The binder covers a patch of helix and loop on its target, a peptidoglycan binding-like domain-containing protein from a Verrucomicrobiota bacterium. This surface mixes acidic side chains, hydrophobic ones and exposed backbone. The binder is a 94-residue minibinder. All structures and outcomes here are model-based predictions, and none has been tested experimentally.

Target sequence: MYGYDGLPPDQIIANVQYALQQLGYFSEAVDGVLGGVTRSAIEDYQVENNLPVTGAIDRPLLISLGFIR

Starting binder sequence: PPELHRIEVPEAADPSKESVALFEARGRLYEVVVRRAAPPPGFTLESLSPGVRARLEGGTFILDVPVESLEPEHVVLRFLAEGRFYRARLRRLQ

The predicted pose of the binder on its target:
Amino acid sequence: MYGYDGLPPDQIIANVQYALQQLGYFSEAVDGVLGGVTRSAIEDYQVENNLPVTGAIDRPLLISLGFIR
Amino acid sequence: PPELHRIEVPEAADPSKESVALFEARGRLYEVVVRRAAPPPGFTLESLSPGVRARLEGGTFILDVPVESLEPEHVVLRFLAEGRFYRARLRRLQ
């Protein structure tokens, strides 16, 4: 997982979950846990946004979601 | 009208779980994962994947998908079934 802003991993995961939730990719509770539903939501987002389909919180994902430059 | 391929995906017993199937089309093997999702912000009928026909019948998703949608290695199709929004992520395995 790619880190940013010195945040702990669970906060980074929660930030990604929240962003995906607002975009309609993720409908479970934002819990900061990178589980199977979160990975599937990431993969759906990656396919629809022409990113590498990794199911992981990587640098291209974070750039695309606007968390980093 | 474009040629359609029928995909059948048994609905997962637990609504919080993904519905998954394997299928073969034109000599290629695919995985399909169907998830319920919220409509994206600013949702209109144009947010649905064009040419996809979908319904939920007897506990099975029936998807008729344009064959050109099967050409990419990955594609996400957006559809309604019983008034609910879904995504089907298709992945070519071979």
């Amino acid at each position: 997982m790619y880190g940013y802003d010195g945040l702990p991993p669970d906060q980074i995961i929660a930030n990604v979950q929240y962003a995906l939730q607002q975009l309609g990719y993720f409908s479970e509770a934002v819990d900061g846990v990178l589980g199977g539903v979160t990975r599937s939501a990431i993969e759906d987002y990656q396919v629809e946004n022409n990113l590498p389909v990794t199911g992981a919180i990587d640098r291209p994902l974070l750039i695309s979601l606007g968390f980093i430059r | 009208p474009p040629e359609l391929h029928r995909i059948e995906v048994p609905e997962a017993a637990d609504p919080s779980k993904e519905s998954v199937a394997l299928f073969e089309a034109r000599g290629r093997l695919y995985e399909v994962v169907v998830r319920r999702a919220a409509p994206p912000p600013g949702f209109t009928l144009e947010s649905l994947s064009p040419g996809v026909r979908a319904r939920l019948e007897g506990g099975t998703f029936i998807l008729d998908v344009p064959v050109e949608s099967l050409e990419p290695e990955h594609v996400v199709l957006r559809f309604l079934a019983e008034g609910r929004f879904y995504r089907a992520r298709l992945r070519r395995l071979q």

Each design makes one edit to the reference, the best binder so far, which is initially the starting sequence.

Is the Val76 to Leu design a stronger binder?

Prediction: No, it is expected to bind about as well. On the binder's sixth strand, valine rests against the target's Val47 and Glu48, while leucine meets Asp44 and Glu48. Nearby contacts also shift, with binder Arg87 trading its salt bridge to Glu48 for one to Asp44. Gains and losses may cancel, and valine stays.

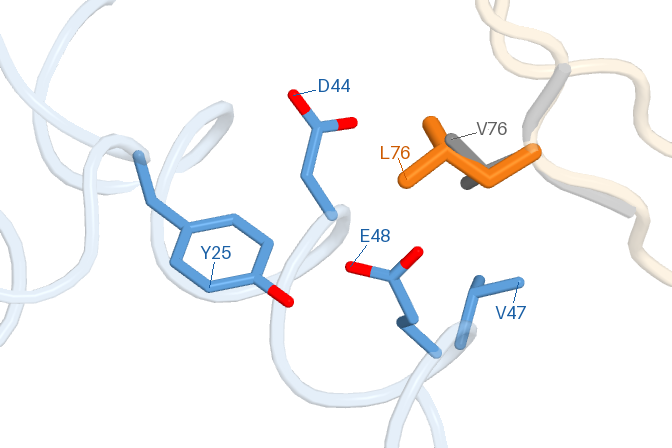
Val76 to Leu, with the old side chain gray, the new one orange, and target residues Tyr25, Asp44, Val47 and Glu48 blue. In every panel, a dashed line is a polar contact in that particular model; the description keeps to bonds found in a majority of the models.

Is the His74 to Tyr design worth pursuing for binding?

Prediction: Not for binding, which is computed to be roughly unchanged. Histidine, also on the sixth strand, lies against the target's Val47 and Val53. Another flat ring might serve there, but this design's pose is too uncertain to tell. The reference keeps histidine.

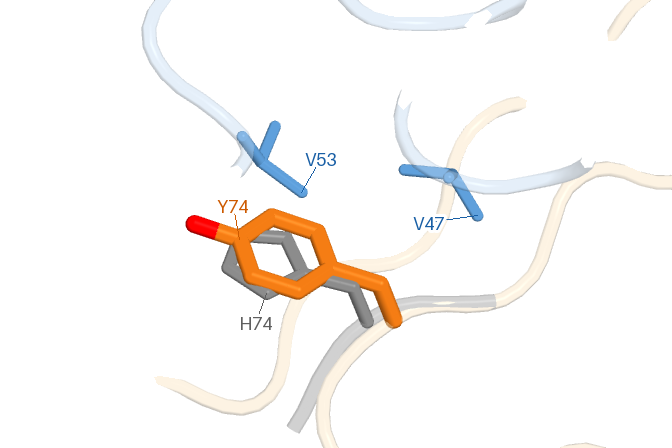
His74 to Tyr, beside target residues Val47 and Val53.

In what direction, if any, would Ala38 to Pro move binding to the target?

Prediction: Upward, by a large computed margin. Alanine in this binder loop only grazes the target's Gly24, whereas proline settles against Gly24 and Ser27. Its ring probably adds close contact while limiting the loop's flexibility. This design becomes the reference.

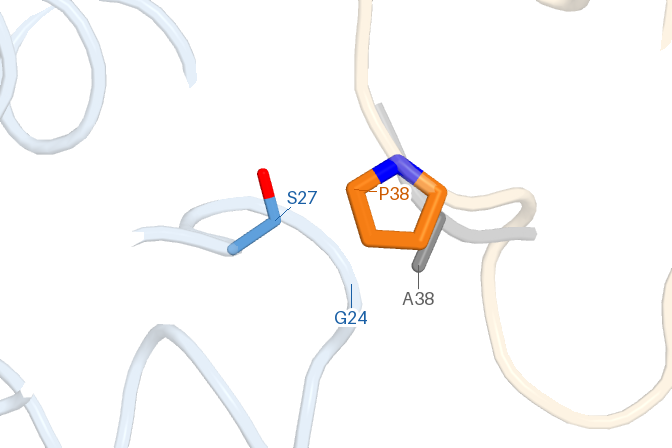
Ala38 to Pro, beside target residues Gly24 and Ser27.

Is the Glu82 to Arg design predicted to bind the target more strongly?

Prediction: No, it appears to bind far more weakly. The loop glutamate has no lasting contact with the target, and the arginine design cannot be placed reliably, so contacts do not explain the loss. Glutamate stays.

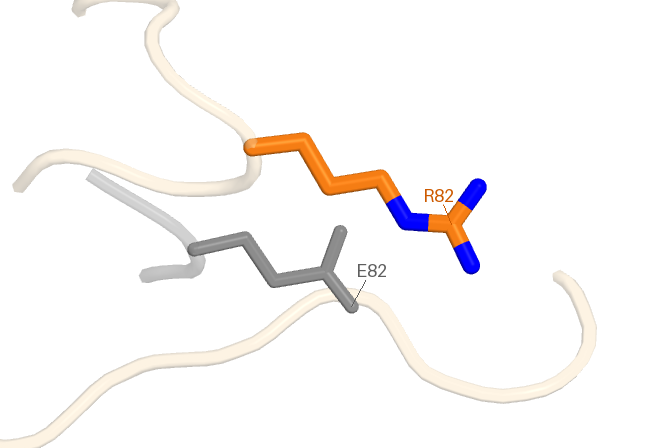
Glu82 to Arg, with no target residue close enough to draw.

Can you say whether Glu18 to Ala raises binding?

Prediction: It doesn't; it lowers modelled binding sharply. Glutamate reaches from a binder loop to hydrogen bond with the target's Ser40. Alanine's methyl group cannot make that bond, which may account for the drop, though the new pose is uncertain. The edit is discarded.

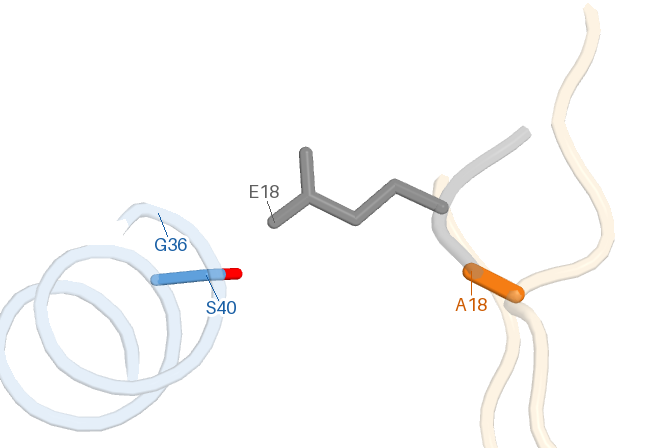
Glu18 to Ala, near target residues Gly36 and Ser40.

Is the Pro38 to Met design a stronger binder?

Prediction: No, it is modelled as a weaker binder. Methionine keeps proline's contact with the target's Ser27 but loses Gly24. A long, flexible chain seems a poor substitute for the compact ring, so proline remains.

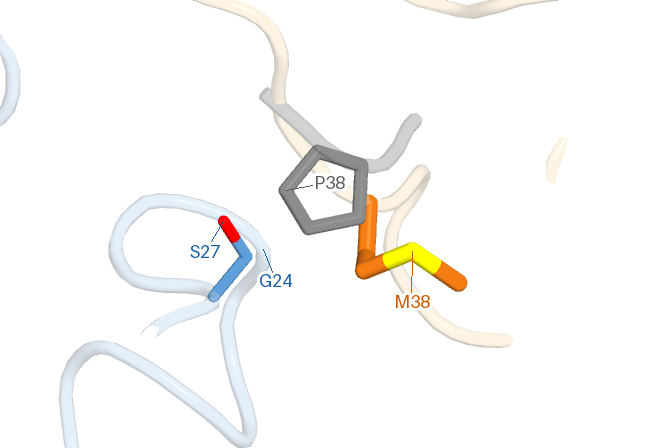
Pro38 to Met, beside target residues Gly24 and Ser27.

Is the His74 to Asn design worth pursuing for binding?

Prediction: No, it is expected to bind much worse. Histidine covers the target's Val47 and Val53, and no dependable pose emerges with asparagine. Since tyrosine is tolerated, these hydrophobic valines may need a broad ring that a small polar amide cannot supply. Histidine stays.

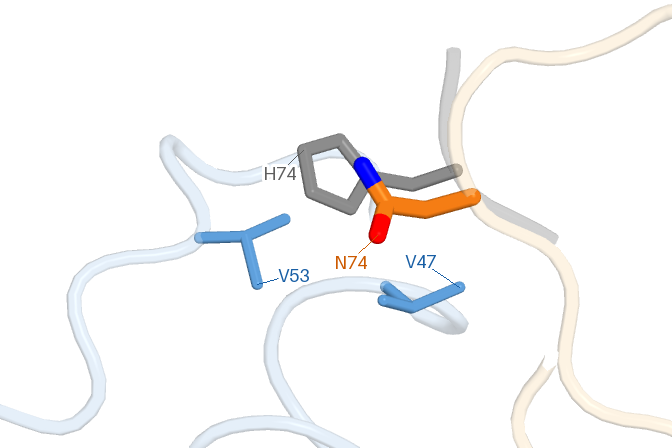
His74 to Asn, beside target residues Val47 and Val53.

In what direction, if any, would Val76 to Tyr move binding?

Prediction: Steeply downward in the model. Valine fits against Val47 and Glu48 on the target's helix, while tyrosine's placement is unresolved. Given that leucine is accepted, the site may have room for a modest aliphatic group but not a bulky aromatic one. Valine is retained.

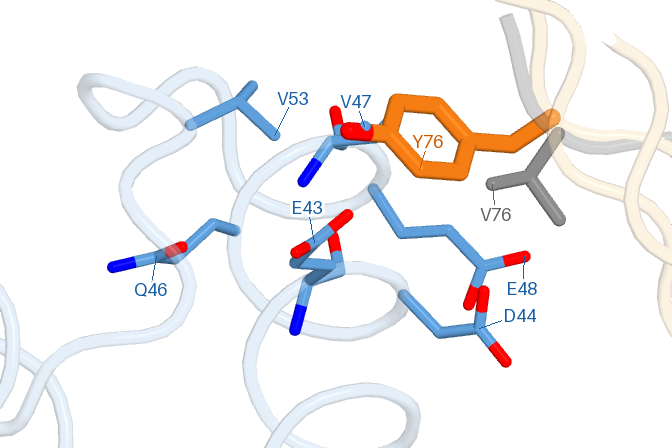
Val76 to Tyr, overlaid on the earlier design's pose, among target residues including Asp44, Val47 and Glu48.

Is the Lys17 to Arg design predicted to bind the target more strongly?

Prediction: Yes, it appears to bind more strongly. This loop position neighbors binder Glu18 and stays positively charged. Neither side chain touches the target consistently, so the contacts leave the gain unexplained. Arg17 joins Pro38 in the reference.

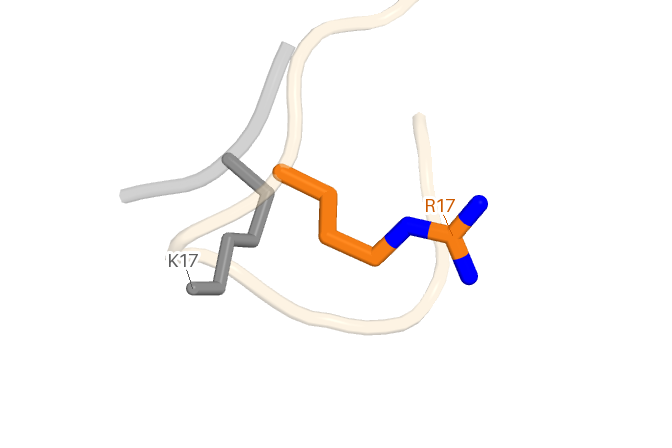
Lys17 to Arg, with no target residue near enough to show.

Does Arg35 to Trp raise binding?

Prediction: It doesn't; computed binding falls greatly. From the binder's third strand, arginine hydrogen bonds to the backbone of the target's Tyr25, lies along Ser40 and Ala41, and forms a salt bridge with Asp44. Rigid, uncharged tryptophan probably cannot fill all these roles, although its pose is unreliable. Arginine stays.

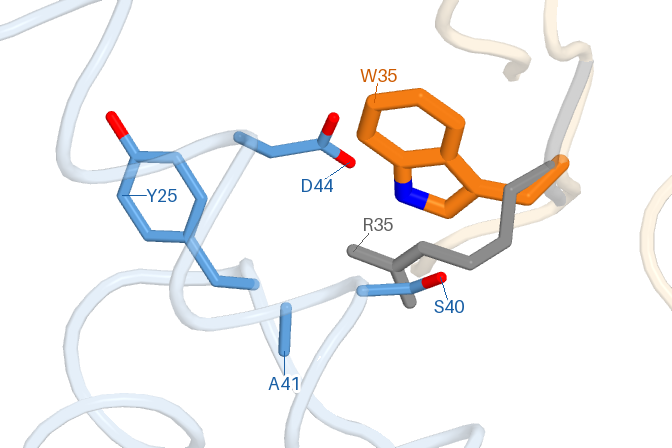
Arg35 to Trp, overlaid on the earlier design's pose, with target residues Tyr25, Ser40, Ala41 and Asp44.

Is the Pro38 to Leu design a stronger binder?

Prediction: No, it is expected to be a far weaker binder. In the current reference, proline touches the target's Gly24, Phe26 and Ser27, but leucine reaches only Ser27. As with methionine, this suggests that proline's shape and stiffness matter more than hydrophobic bulk. Proline is kept.

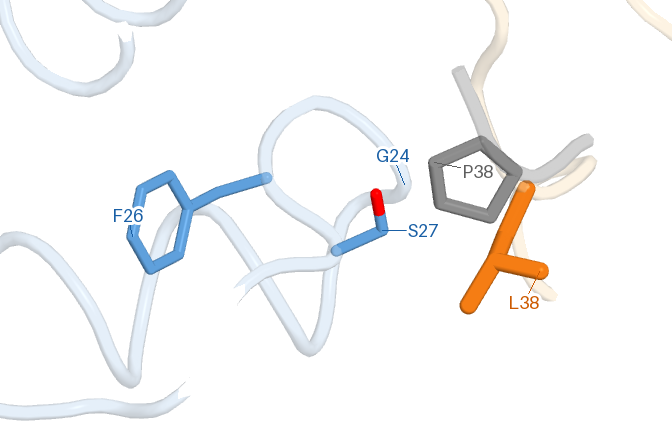
Pro38 to Leu, beside target residues Gly24, Phe26 and Ser27.

Is the Ala37 to Ser design worth pursuing for binding?

Prediction: Yes, it is modelled to bind better. Both residues merely brush the target's Gly24, but neighboring binder Pro38 gains a contact with the target's Tyr25. The small polar serine may help indirectly by adjusting how the loop sits. Ser37 enters the reference.

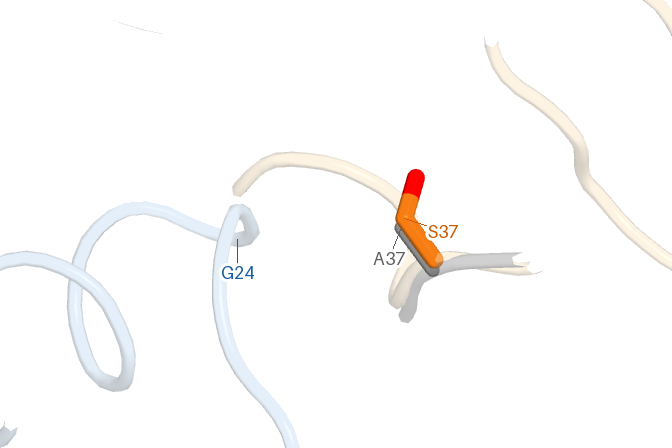
Ala37 to Ser, near target residue Gly24.

In what direction, if any, would Ala81 to Val move binding?

Prediction: Downward, as modelled. Neither residue at this sixth-strand position keeps contact with the target, so the interface offers no explanation. The branched side chain might crowd the binder's own fold. Alanine remains.

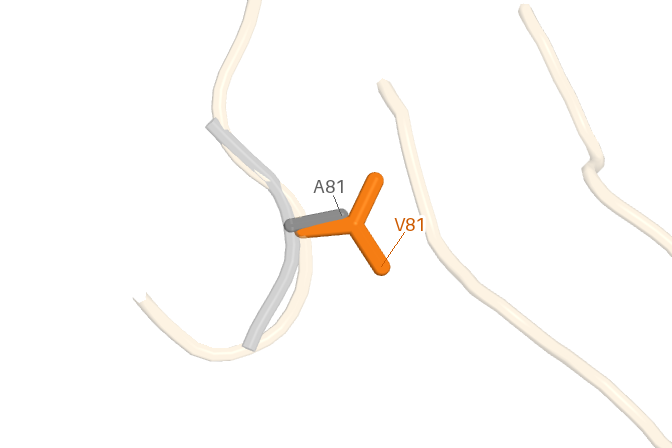
Ala81 to Val, with no target residue within drawing range.

Is the Arg87 to Pro design predicted to bind the target more strongly?

Prediction: No, it appears to bind much more weakly. On the binder's seventh strand, arginine hydrogen bonds to the backbone of the target's Gly24, leans on Tyr25, Asp44 and Glu48, and pairs its charge with Glu48. The proline design has no trustworthy pose, but it removes that charge and probably disturbs the strand, since proline lacks a backbone NH. Arginine stays.

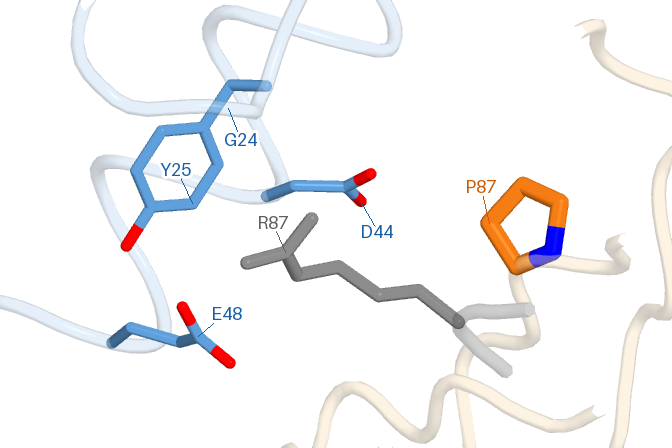
Arg87 to Pro, with target residues Gly24, Tyr25, Asp44 and Glu48.

Can you say whether Val75 to Ala raises binding?

Prediction: It doesn't; it lowers expected binding. Both residues only skim the target's Val47, so direct contact does not explain the decline. Valine may support the sixth strand between binder His74 and Val76, and it is retained.

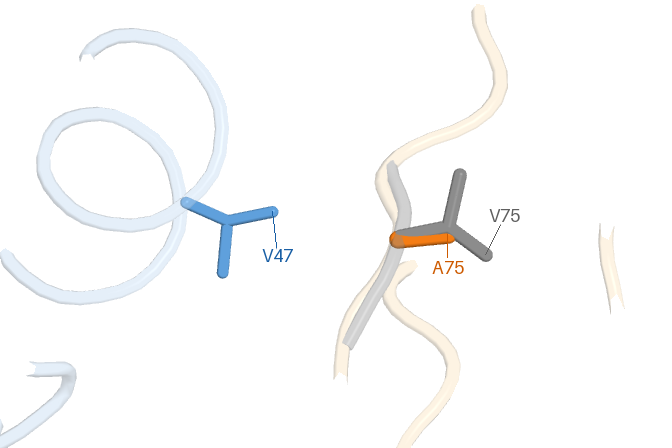
Val75 to Ala, near target residue Val47.

Is the Pro10 to Arg design a stronger binder?

Prediction: No, it is computed to be a weaker binder. Neither residue on the binder's first strand engages the target steadily, leaving the cause unclear. The reference keeps proline.

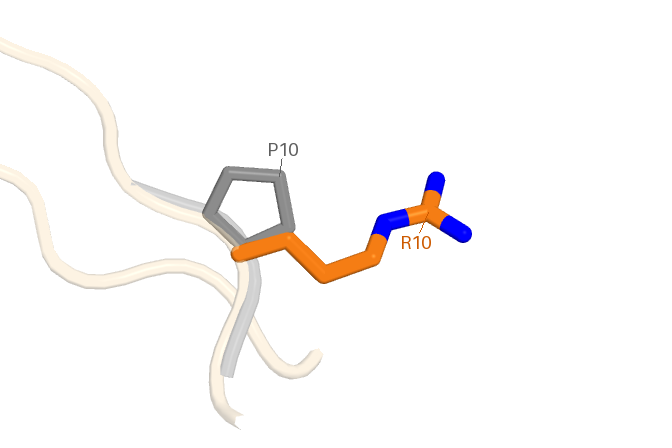
Pro10 to Arg, with no target residue close enough to appear.

The best design overall carries Lys17 to Arg, Ala37 to Ser and Ala38 to Pro. It is predicted to bind far better than the start, and its interface is modelled with confidence.

Final binder sequence: PPELHRIEVPEAADPSRESVALFEARGRLYEVVVRRSPPPPGFTLESLSPGVRARLEGGTFILDVPVESLEPEHVVLRFLAEGRFYRARLRRLQ

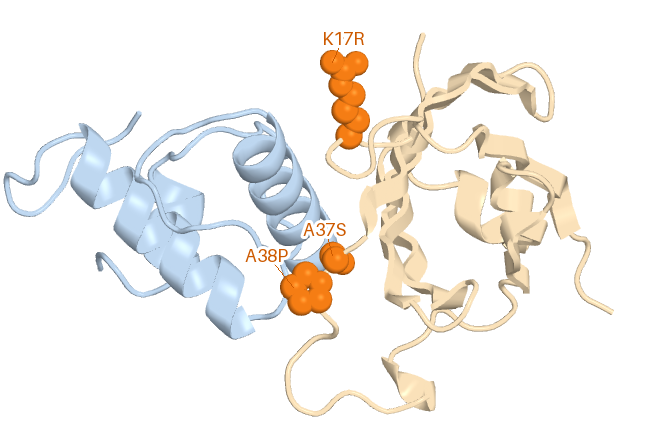
The whole final complex, with the target pale blue, the binder pale orange, and side chains that differ from the start as orange spheres.

Against this target, the predictions favor arginines facing the acidic helix: binder Arg35 pairs with target Asp44, binder Arg78 and Arg87 with Glu48, and binder Arg89 with Glu43 and Asp44. Arg35, Arg87 and Arg89 also hydrogen bond to the target's backbone, and binder Glu18 supplies a hydrogen bond partner for target Ser40.

For packing, they favor a ring at binder position 74 over target Val47 and Val53, and a modest aliphatic side chain at 76. Binder Pro38 fits the target loop from Gly24 to Ser27, with Ser37 beside it and binder Pro41 against target Leu23. Arg17 is favored without steady contact.

The predictions argue against a small amide at binder position 74, large aromatics at 35 or 76, longer hydrophobic chains at 38, alanine at 18 and proline at 87. They also favor keeping binder Pro10, Val75, Ala81 and Glu82 despite little or no target contact. Although the target is acidic, adding arginine at 10 or 82 weakens predicted binding, so positive charge appears to help only in particular places.